User: An asparagine sits in a target loop, with a glycine right after it. The target is a Mus38-like protein from leotiomyceta, possibly a single domain, and the binder is a 63-residue minibinder. How do they meet?

Target sequence: MATAQTLAVIDIPGLHHSPSVEDFADSRNVSNGLPQPEEQPEISDTVLKNLGELFVRHDAHGAFGIHLLHAHFQVPEGHVLFGIQVQVSGNSESCWTKPVPAKELTTKPIHGHVFHLQPNGAFVPYEFQEGEAPSNASKVPKAFFQELAEFLHLKNLAGLVALQLLDGPRDRTQTELLVGPQGTLMMDTKDVLGFEPAQITTGWFFQVGEDGIISCKGNDVYAAKKNTHAVFRDSKPLPTVEALKAVLLQEGIIA

Starting binder: HSDDDDEERARLLRTLAFLAKFLAVVLKQLTQGGGKMTDHQKRRAKRLAAQYAEAMVETIEQL

Predicted starting complex, target first:
């Protein structure tokens, strides 16, 4: 039965249309204003339950999850955070999100991947990936985004919770590794050696079981290595996947 | 009478209140923050304000 609730008409750059050059500049400002992960409070179970109900009510849980708003490094001027798929270990793809000159992205189809809610009620992307926005995400009712913006503002969560596209298998946990100022690497946790998962969950998605019960899965975790969560703190450039892989091998993180 | 209609009306009124709040934030940015905004940022803010105003009209029409 049709609903009259299509009133949230705010288009989201990187989801409903291609990002502009100005959206790339705005994304850097967003990213550089984010707190460190250790500064963020835990997201309560009650909040996660309420978010799960909201996501499922709008059938948004298949396209989106949530992400902890946090940053690890400053994005240089003229750059944006861009994720590339790489294979550094095993049979699993990994996502390397790193600063990329925005000029290199102006001629490619690009979509937003992680979105931050602004005080004025607009969602803006601050991480990007190659390709058109997935159709299941761009077709989520705009009422979802309006209700989400209302919830996050009402509960004072706009500085804690980001909206994130889901783009991988949901039957595995991923570990977020800080690769110094060269970005972050999201790897299948089973492929990561020599680290214990940090107690900081950074990504969640929602599911509905056969019994109709909504569950929340914390599927992304931040890596820790004895009072640190960085793979290494050397600022050496990593210009290629081969260089990244070599460092991971040297540090004993992959086999 | 209908409890579903009352709940829907209450929801529309809450949505309208948030649209007005967001519009006010955008208008404040345009009038008080303008010296720090680029021309492009001002155009984006004006477009956003227009979108909020349009959404408010549509919400009112459903009350």
């Amino acid at each position: 039965m049709a609903t009259a609730q299509t009133l949230a008409v705010i288009d989201i750059p990187g989801l409903h249309h291609s990002p502009s050059v100005e959206d790339f500049a705005d994304s850097r400002n967003v990213s550089n204003g984010l707190p460190q992960p250790e500064e963020q409070p835990e997201i309560s179970d009650t909040v996660l339950k309420n978010l799960g109900e909201l996501f499922v009510r709008h059938d948004a849980h298949g396209a989106f999850g949530i992400h902890l708003l946090h940053a690890h490094f400053q994005v240089p001027e003229g750059h944006v955070l861009f994720g590339i798929q790489v294979q550094v270990s095993g049979n699993s793809e990994s996502c390397w999100t790193k600063p990329v000159p925005a000029k290199e992205l102006t001629t490619k189809p690009i979509h937003g991947h992680v979105f931050h809610l602004q005080p004025n009620g607009a969602f803006v992307p601050y991480e990007f990936q190659e390709g058109e926005a997935p159709s299941n995400a761009s077709k989520v009712p705009k009422a979802f985004f309006q209700e989400l913006a209302e919830f996050l503002h009402l509960k004072n969560l706009a500085g804690l919770v980001a909206l994130q596209l889901l783009d991988g298998p949901r039957d595995r946990t991923q570990t977020e590794l800080l690769v110094g100022p060269q970005g972050t690497l999201m790897m299948d946790t089973k492929d990561v050696l020599g680290f214990e998962p940090a107690q900081i969950t950074t990504g969640w998605f929602f599911q509905v079981g056969e019994d109709g019960i909504i569950s929340c899965k914390g599927n992304d975790v931040y890596a820790a290595k004895k009072n640190t969560h960085a793979v290494f703190r050397d600022s050496k450039p990593l210009p290629t996947v081969e260089a990244l892989k070599a460092v991971l091998l040297q540090e004993g993180i992959i086999a | 009478h209908s409890d579903d209609d009352d709940e829907e009306r209450a929801r529309l009124l809450r949505t309208l209140a948030f649209l007005a709040k967001f519009l006010a934030v955008v208008l404040k940015q345009l009038t008080q923050g303008g010296g720090k905004m680029t021309d492009h940022q001002k155009r984006r803010a004006k477009r956003l304000a227009a979108q909020y105003a349009e959404a408010m009209v549509e919400t009112i029409e459903q009350l």

Expert: All structures and binding changes here come from computer prediction, and none is measured. That asparagine is the target's Asn120, and both binder helices reach it. The first also lies against the target helix bearing Glu150 and His153, while the second runs past the target's Ile10 and acidic residues near Glu22.

User: What does isoleucine in place of Leu19 do? This leucine, in the binder's first helix, only grazes the target's Gln146.

Expert: Predicted binding is about the same. Isoleucine grazes Gln146 too, and the binder's Thr15 gains a hydrogen bond to the target's Glu150. So marginal a contact probably cares little about branching. The starting design remains the running best.

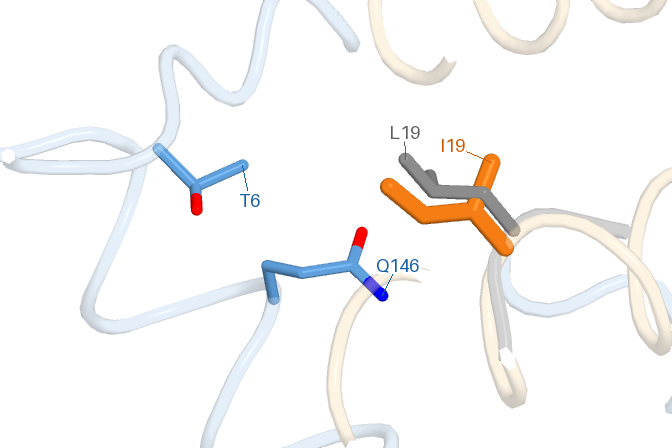
Isoleucine in place of Leu19 near the target's Thr6 and Gln146, with the old side chain gray, the new one orange and target residues blue. The close-ups each come from a single predicted structure, whose polar contacts are dashed; the text follows the consensus of the predictions, so the two can differ.

User: And tyrosine in place of Phe22, whose ring rests against the target's Asn120, Gly121, Ala149 and His153?

Expert: The design comes out level in the prediction, so Phe22 stays. Tyrosine adds a hydrogen bond to His153 but loses Ala149, and these may cancel out.

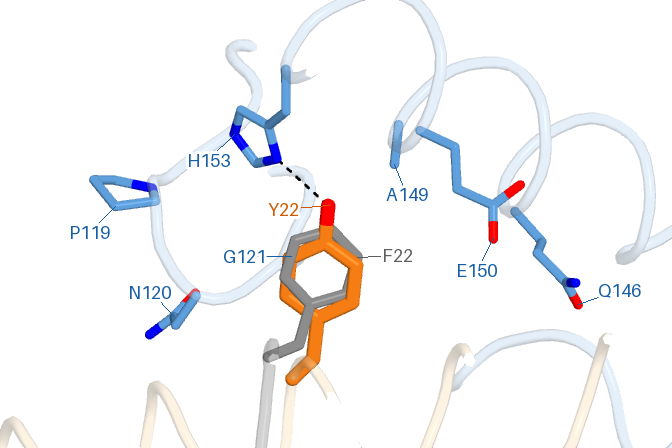
Tyrosine in place of Phe22, with the target's Asn120, Gly121, Ala149 and His153.

User: What about methionine in place of Glu8 together with leucine in place of Phe18? In the first helix, Glu8 brushes the target's Ala4, and Phe18 leans on its Glu150.

Expert: This pair is expected to reduce affinity greatly and is dropped. The binder has no reliable placement. Losing the broad ring at 18 is a plausible cause, but the edits cannot be separated.

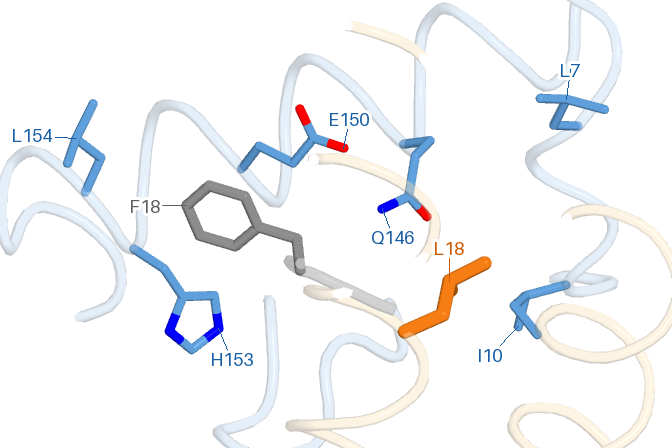
Leucine in place of Phe18, laid onto the earlier design's pose, near the target's Glu150, His153 and Leu154.

User: Suppose we take tryptophan in place of Phe18, again by Glu150, and threonine in place of Val26, which touches the target's Asn120?

Expert: That design is predicted to bind better and becomes the running best. Trp18 spreads across the target's Glu150, His153 and Leu154, while Thr26 only skims Asn120. The larger ring may help by covering more of the target helix, though neither edit is tested alone.

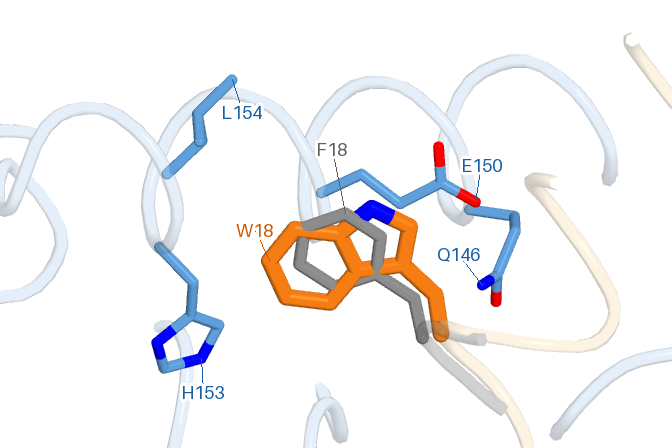
Tryptophan in place of Phe18, with the target's Gln146, Glu150, His153 and Leu154.

User: How does isoleucine in place of Phe22 fare alongside asparagine in place of Gln29? Phe22 bridges the target's Asn120 loop and His153 helix, and Gln29 hydrogen-bonds to Asn120.

Expert: It comes out far behind in the prediction, with no dependable binding arrangement, and neither edit is kept. Asparagine may be too short to reach Asn120, or isoleucine may fit poorly, or both.

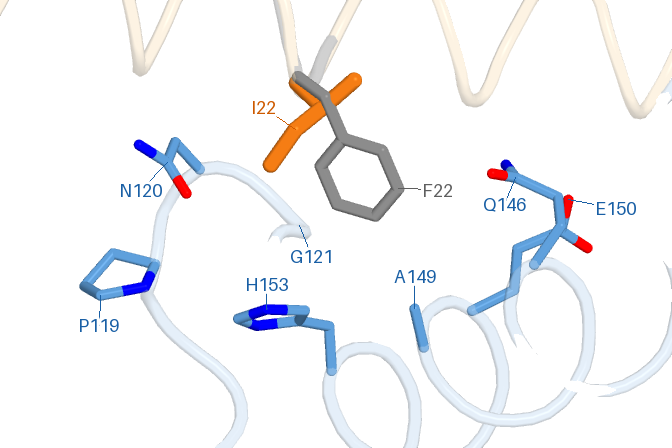
Isoleucine in place of Phe22, laid onto the earlier design's pose, near the target's Asn120, Gly121 and His153.

User: In the binder's second helix, Glu58 has no consistent contact with the target. What happens with leucine in place of Glu58?

Expert: The edit is computed to be strongly unfavorable, so glutamate stays. The binder sits differently, yet Leu58 finds no lasting partner either. The contacts do not explain the loss.

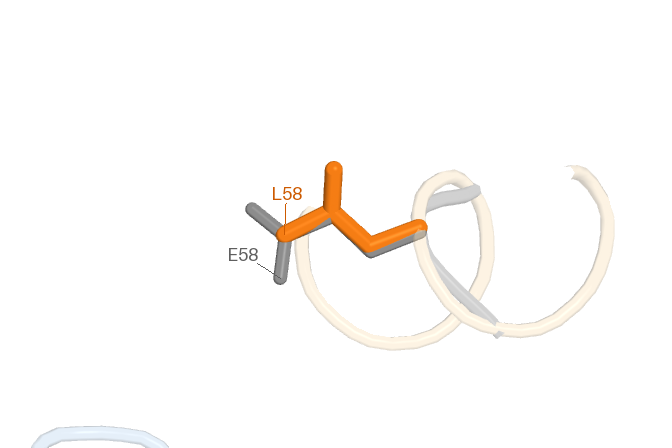
Leucine in place of Glu58, with the old binder laid onto the new pose and no target residue close enough to draw.

User: And leucine in place of Tyr52? That second-helix tyrosine lies against the target's Ile10 and hydrogen-bonds to the backbone of Asn120.

Expert: Predicted binding is much worse, and Tyr52 is retained. The prediction cannot settle on a position for the binder. Leucine has neither the ring nor the hydroxyl, so it probably cannot link these two target loops.

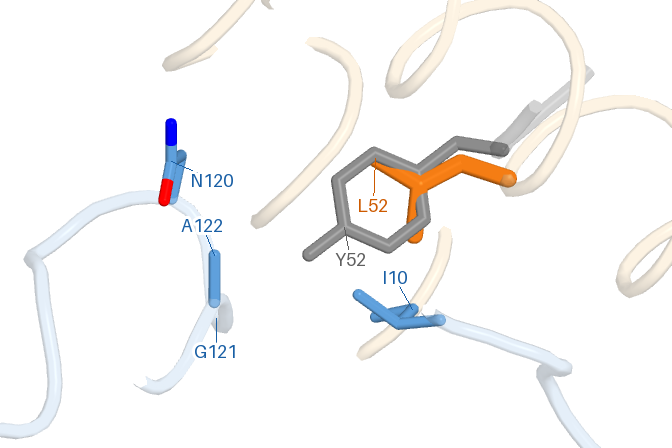
Leucine in place of Tyr52, with the target's Ile10, Asn120, Gly121 and Ala122.

User: What of tyrosine in place of Leu12, a first-helix residue touching the target's Thr6?

Expert: Affinity is expected to hold about steady, and the running best stands. Tyr12 makes no persistent contact, which suggests that touching Thr6 contributes little.

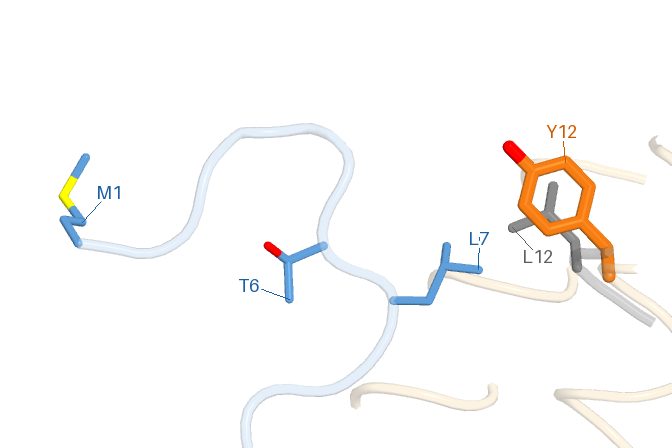
Tyrosine in place of Leu12, near the target's Met1, Thr6 and Leu7.

User: Gln51, in the second helix, rests on the target's Ile10. How about methionine in place of Gln51?

Expert: It is computed to be roughly neutral and is not carried forward. The binder moves, Met51 meets the target's Val9 instead, and the binder's Leu48 loses Ile10. The new hydrophobic contact may merely replace the old ones.

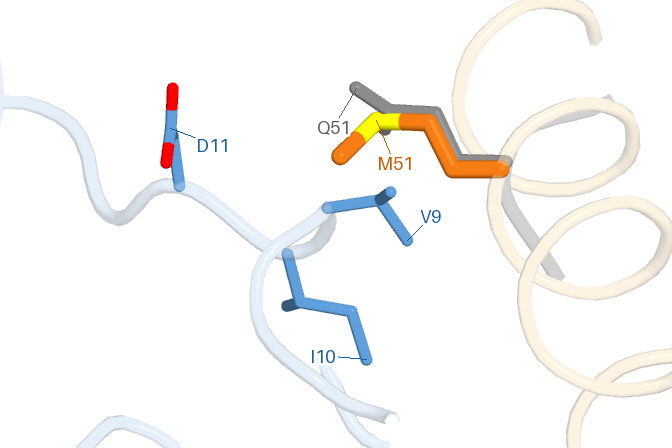
Methionine in place of Gln51, with the target's Val9, Ile10 and Asp11.

User: And methionine in place of Gln29, the binder glutamine that hydrogen-bonds to Asn120?

Expert: The prediction shows no real change, so Gln29 stays. Methionine lies against the target's Asn120 without a hydrogen bond. Reach may matter more here than polarity.

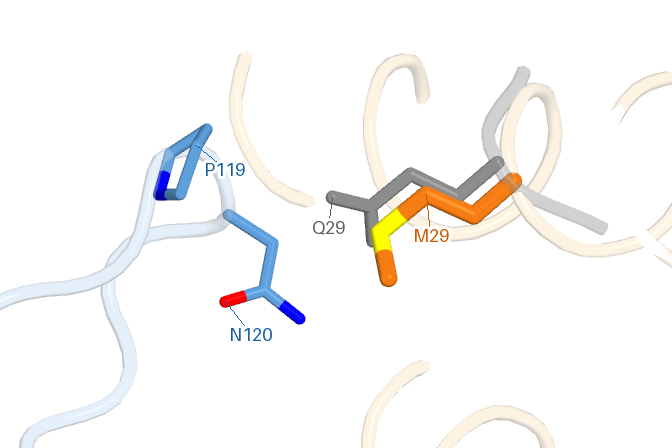
Methionine in place of Gln29, beside the target's Pro119 and Asn120.

User: What about lysine in place of Arg44 with isoleucine in place of Ala55, both in the second helix? Arg44 forms salt bridges with the target's Asp23 and Asp26, while Ala55 has no regular partner.

Expert: Together they are expected to reduce affinity sharply, and both are discarded. No trustworthy complex emerges. Lysine keeps the charge but lacks arginine's forked hydrogen-bonding group, and isoleucine could crowd the interface. Either might be responsible.

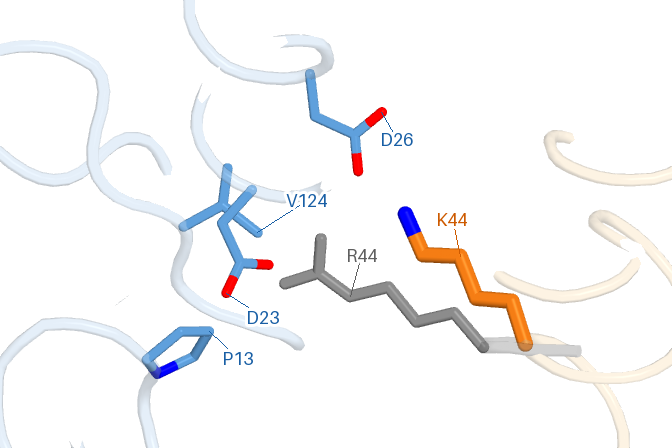
Lysine in place of Arg44, laid onto the earlier design's pose, near the target's Pro13, Asp23 and Asp26.

User: How does valine in place of Phe22 do? The ring still touches the target's Asn120, Gly121, Ala149 and His153.

Expert: This design comes out far ahead in the prediction and is the new running best. Val22 touches only Asn120 and Gly121, and the binder resettles. Its Trp18 gains Ala149 and a hydrogen bond to His153, and its Thr15 bonds to Glu150, although Trp18 leaves Leu154 and Leu48 loses its close fit with Ile10 and Asn120. Removing the ring probably lets tryptophan seat better. The earlier isoleucine also removed it, but came with a second edit.

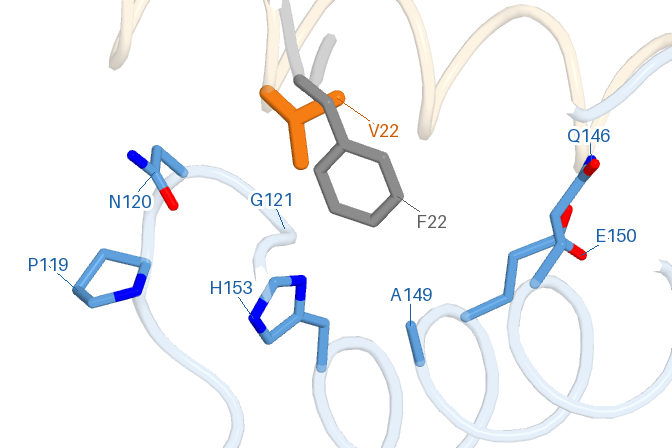
Valine in place of Phe22, with the target's Asn120, Gly121, Ala149 and His153.

User: Consider proline in place of Glu8 plus valine in place of Thr15. Glu8 now touches the target's Met1, and Thr15 hydrogen-bonds to its Glu150.

Expert: The pair is predicted to bind much worse, with the binder's position left uncertain, and is set aside. Valine lacks the hydroxyl for that bond, and proline can disturb a helix, so the cause is unresolved.

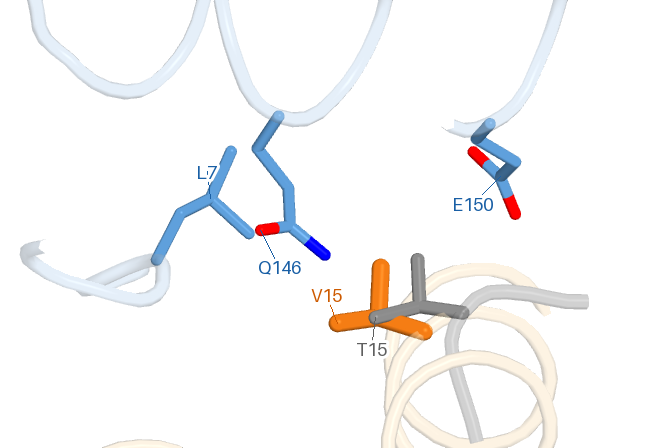
Valine in place of Thr15, near the target's Leu7, Gln146 and Glu150.

User: And arginine in place of Trp18? The tryptophan covers the target's Gln146, Ala149, Glu150 and His153, and hydrogen-bonds to that histidine.

Expert: That is computed to be highly unfavorable, so Trp18 stays. No convincing docking remains. Arginine could in principle pair with Glu150, but this patch seems to need a broad aromatic surface.

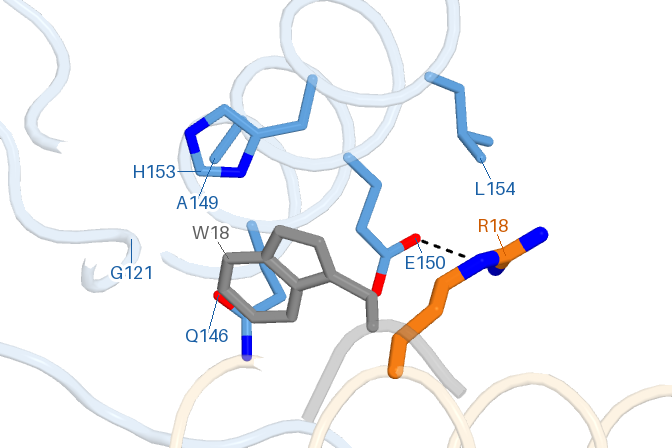
Arginine in place of Trp18, with the target's Gln146, Ala149, Glu150 and His153.

User: The binder's Glu58 now brushes the target's Thr6. What does phenylalanine in place of Glu58 give?

Expert: Predicted affinity is essentially unchanged, as is the running best. Phe58 rests against the target's Gln5. Leucine here fared far worse in the prediction, but on an earlier design, so no simple rule about hydrophobic residues follows.

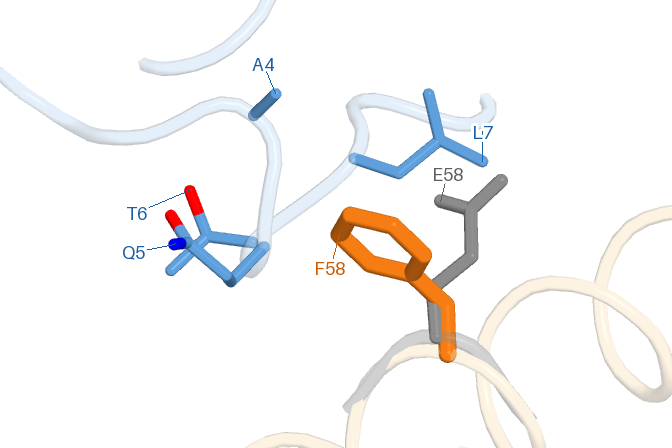
Phenylalanine in place of Glu58, near the target's Ala4, Gln5, Thr6 and Leu7.

User: What about methionine in place of Leu48, in the second helix? The leucine only just reaches the target's Asn120 and Ala122.

Expert: It is expected to enhance affinity, and this design becomes the running best. Met48 nestles against the target's Ile10, Asn120 and Ala122. The binder's Thr38 and Gln41 pick up the target's Glu22, while Arg44 loses its salt bridge to Asp26. The longer, flexible side chain probably fills space that leucine leaves open.

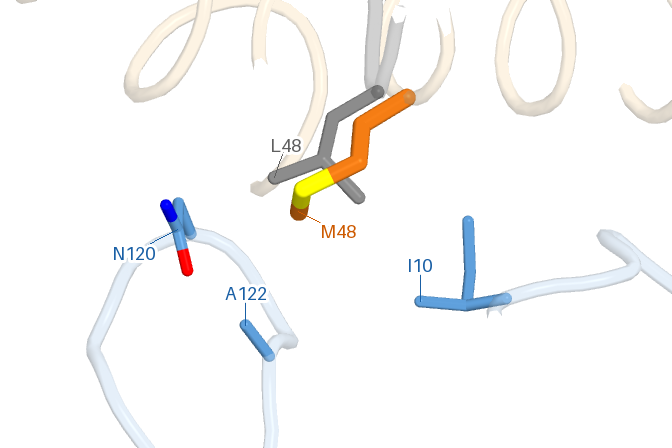
Methionine in place of Leu48, with the target's Ile10, Asn120 and Ala122.

User: And methionine in place of Val22, which sits against the target's Asn120 and Gly121?

Expert: The two come out about even in the prediction, so Val22 stays. Methionine keeps those contacts and also reaches His153. Smallness is apparently not essential, and a flexible chain may accommodate Trp18 better than a rigid ring does.

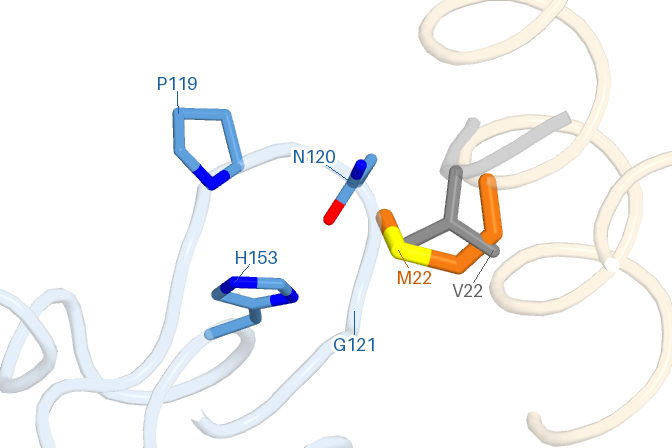
Methionine in place of Val22, with the target's Pro119, Asn120, Gly121 and His153.

User: How about valine in place of Arg44? The arginine now hydrogen-bonds to the backbone of the target's Asp11 and lies against Pro13.

Expert: The design is predicted to bind far worse and is not kept. Val44 holds no lasting contact, and the binder slides, losing the Thr15 bond to the target's Glu150 and the Gln29 contact with its Asn120. Arginine's long polar side chain may help position the whole binder.

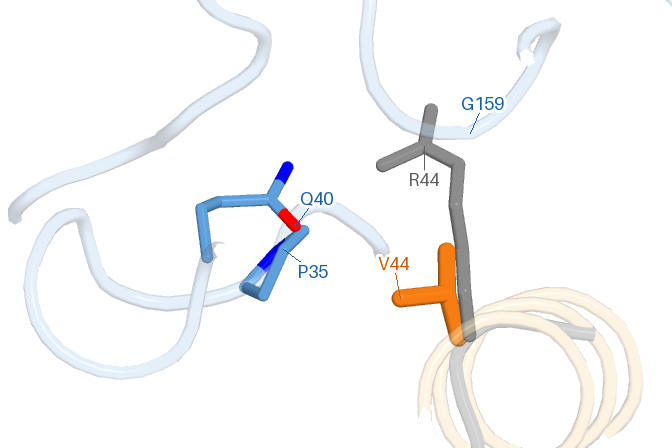
Valine in place of Arg44, with the old binder laid onto the new pose, near the target's Pro35, Gln40 and Gly159.

User: Which design is best overall?

Expert: The one with tryptophan in place of Phe18, valine in place of Phe22, threonine in place of Val26 and methionine in place of Leu48. It is predicted to bind far better than the start, with a confidently modelled interface.

Final binder: HSDDDDEERARLLRTLAWLAKVLAVTLKQLTQGGGKMTDHQKRRAKRMAAQYAEAMVETIEQL

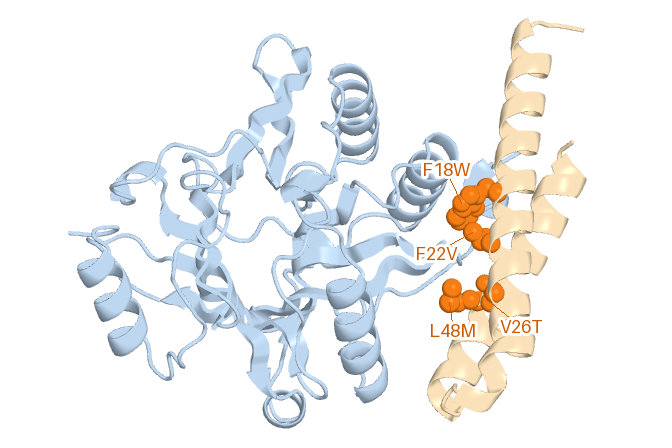
The whole final complex, with the target pale blue, the binder pale orange and side chains that differ from the start as orange spheres.

User: What does this target want from a binder?

Expert: The predictions favor a broad aromatic at binder position 18, with tryptophan covering the target helix from Gln146 to His153. Beside it, they favor valine or methionine at 22, against the target's Asn120 and Gly121. Binder Val25 and a long side chain at 29 also flank Asn120, and Thr15 bonds to the target's Glu150, though its value is not isolated.

On the second helix, they favor methionine at 48 and tyrosine at 52, both spanning the target's Ile10 and Asn120, and arginine at 44 to reach the Asp11 backbone. The binder's polar Thr38, His40 and Gln41 meet the target around Glu22. Binder positions 12, 19 and 51 tolerate the substitutions tried, while 58 is unpredictable.

The predictions argue against arginine at 18, phenylalanine at 22 next to Trp18, leucine at 52 and valine at 44. They also caution against judging a residue by its own contacts, since the valine at 22 touches less of the target than phenylalanine yet gives a large predicted gain.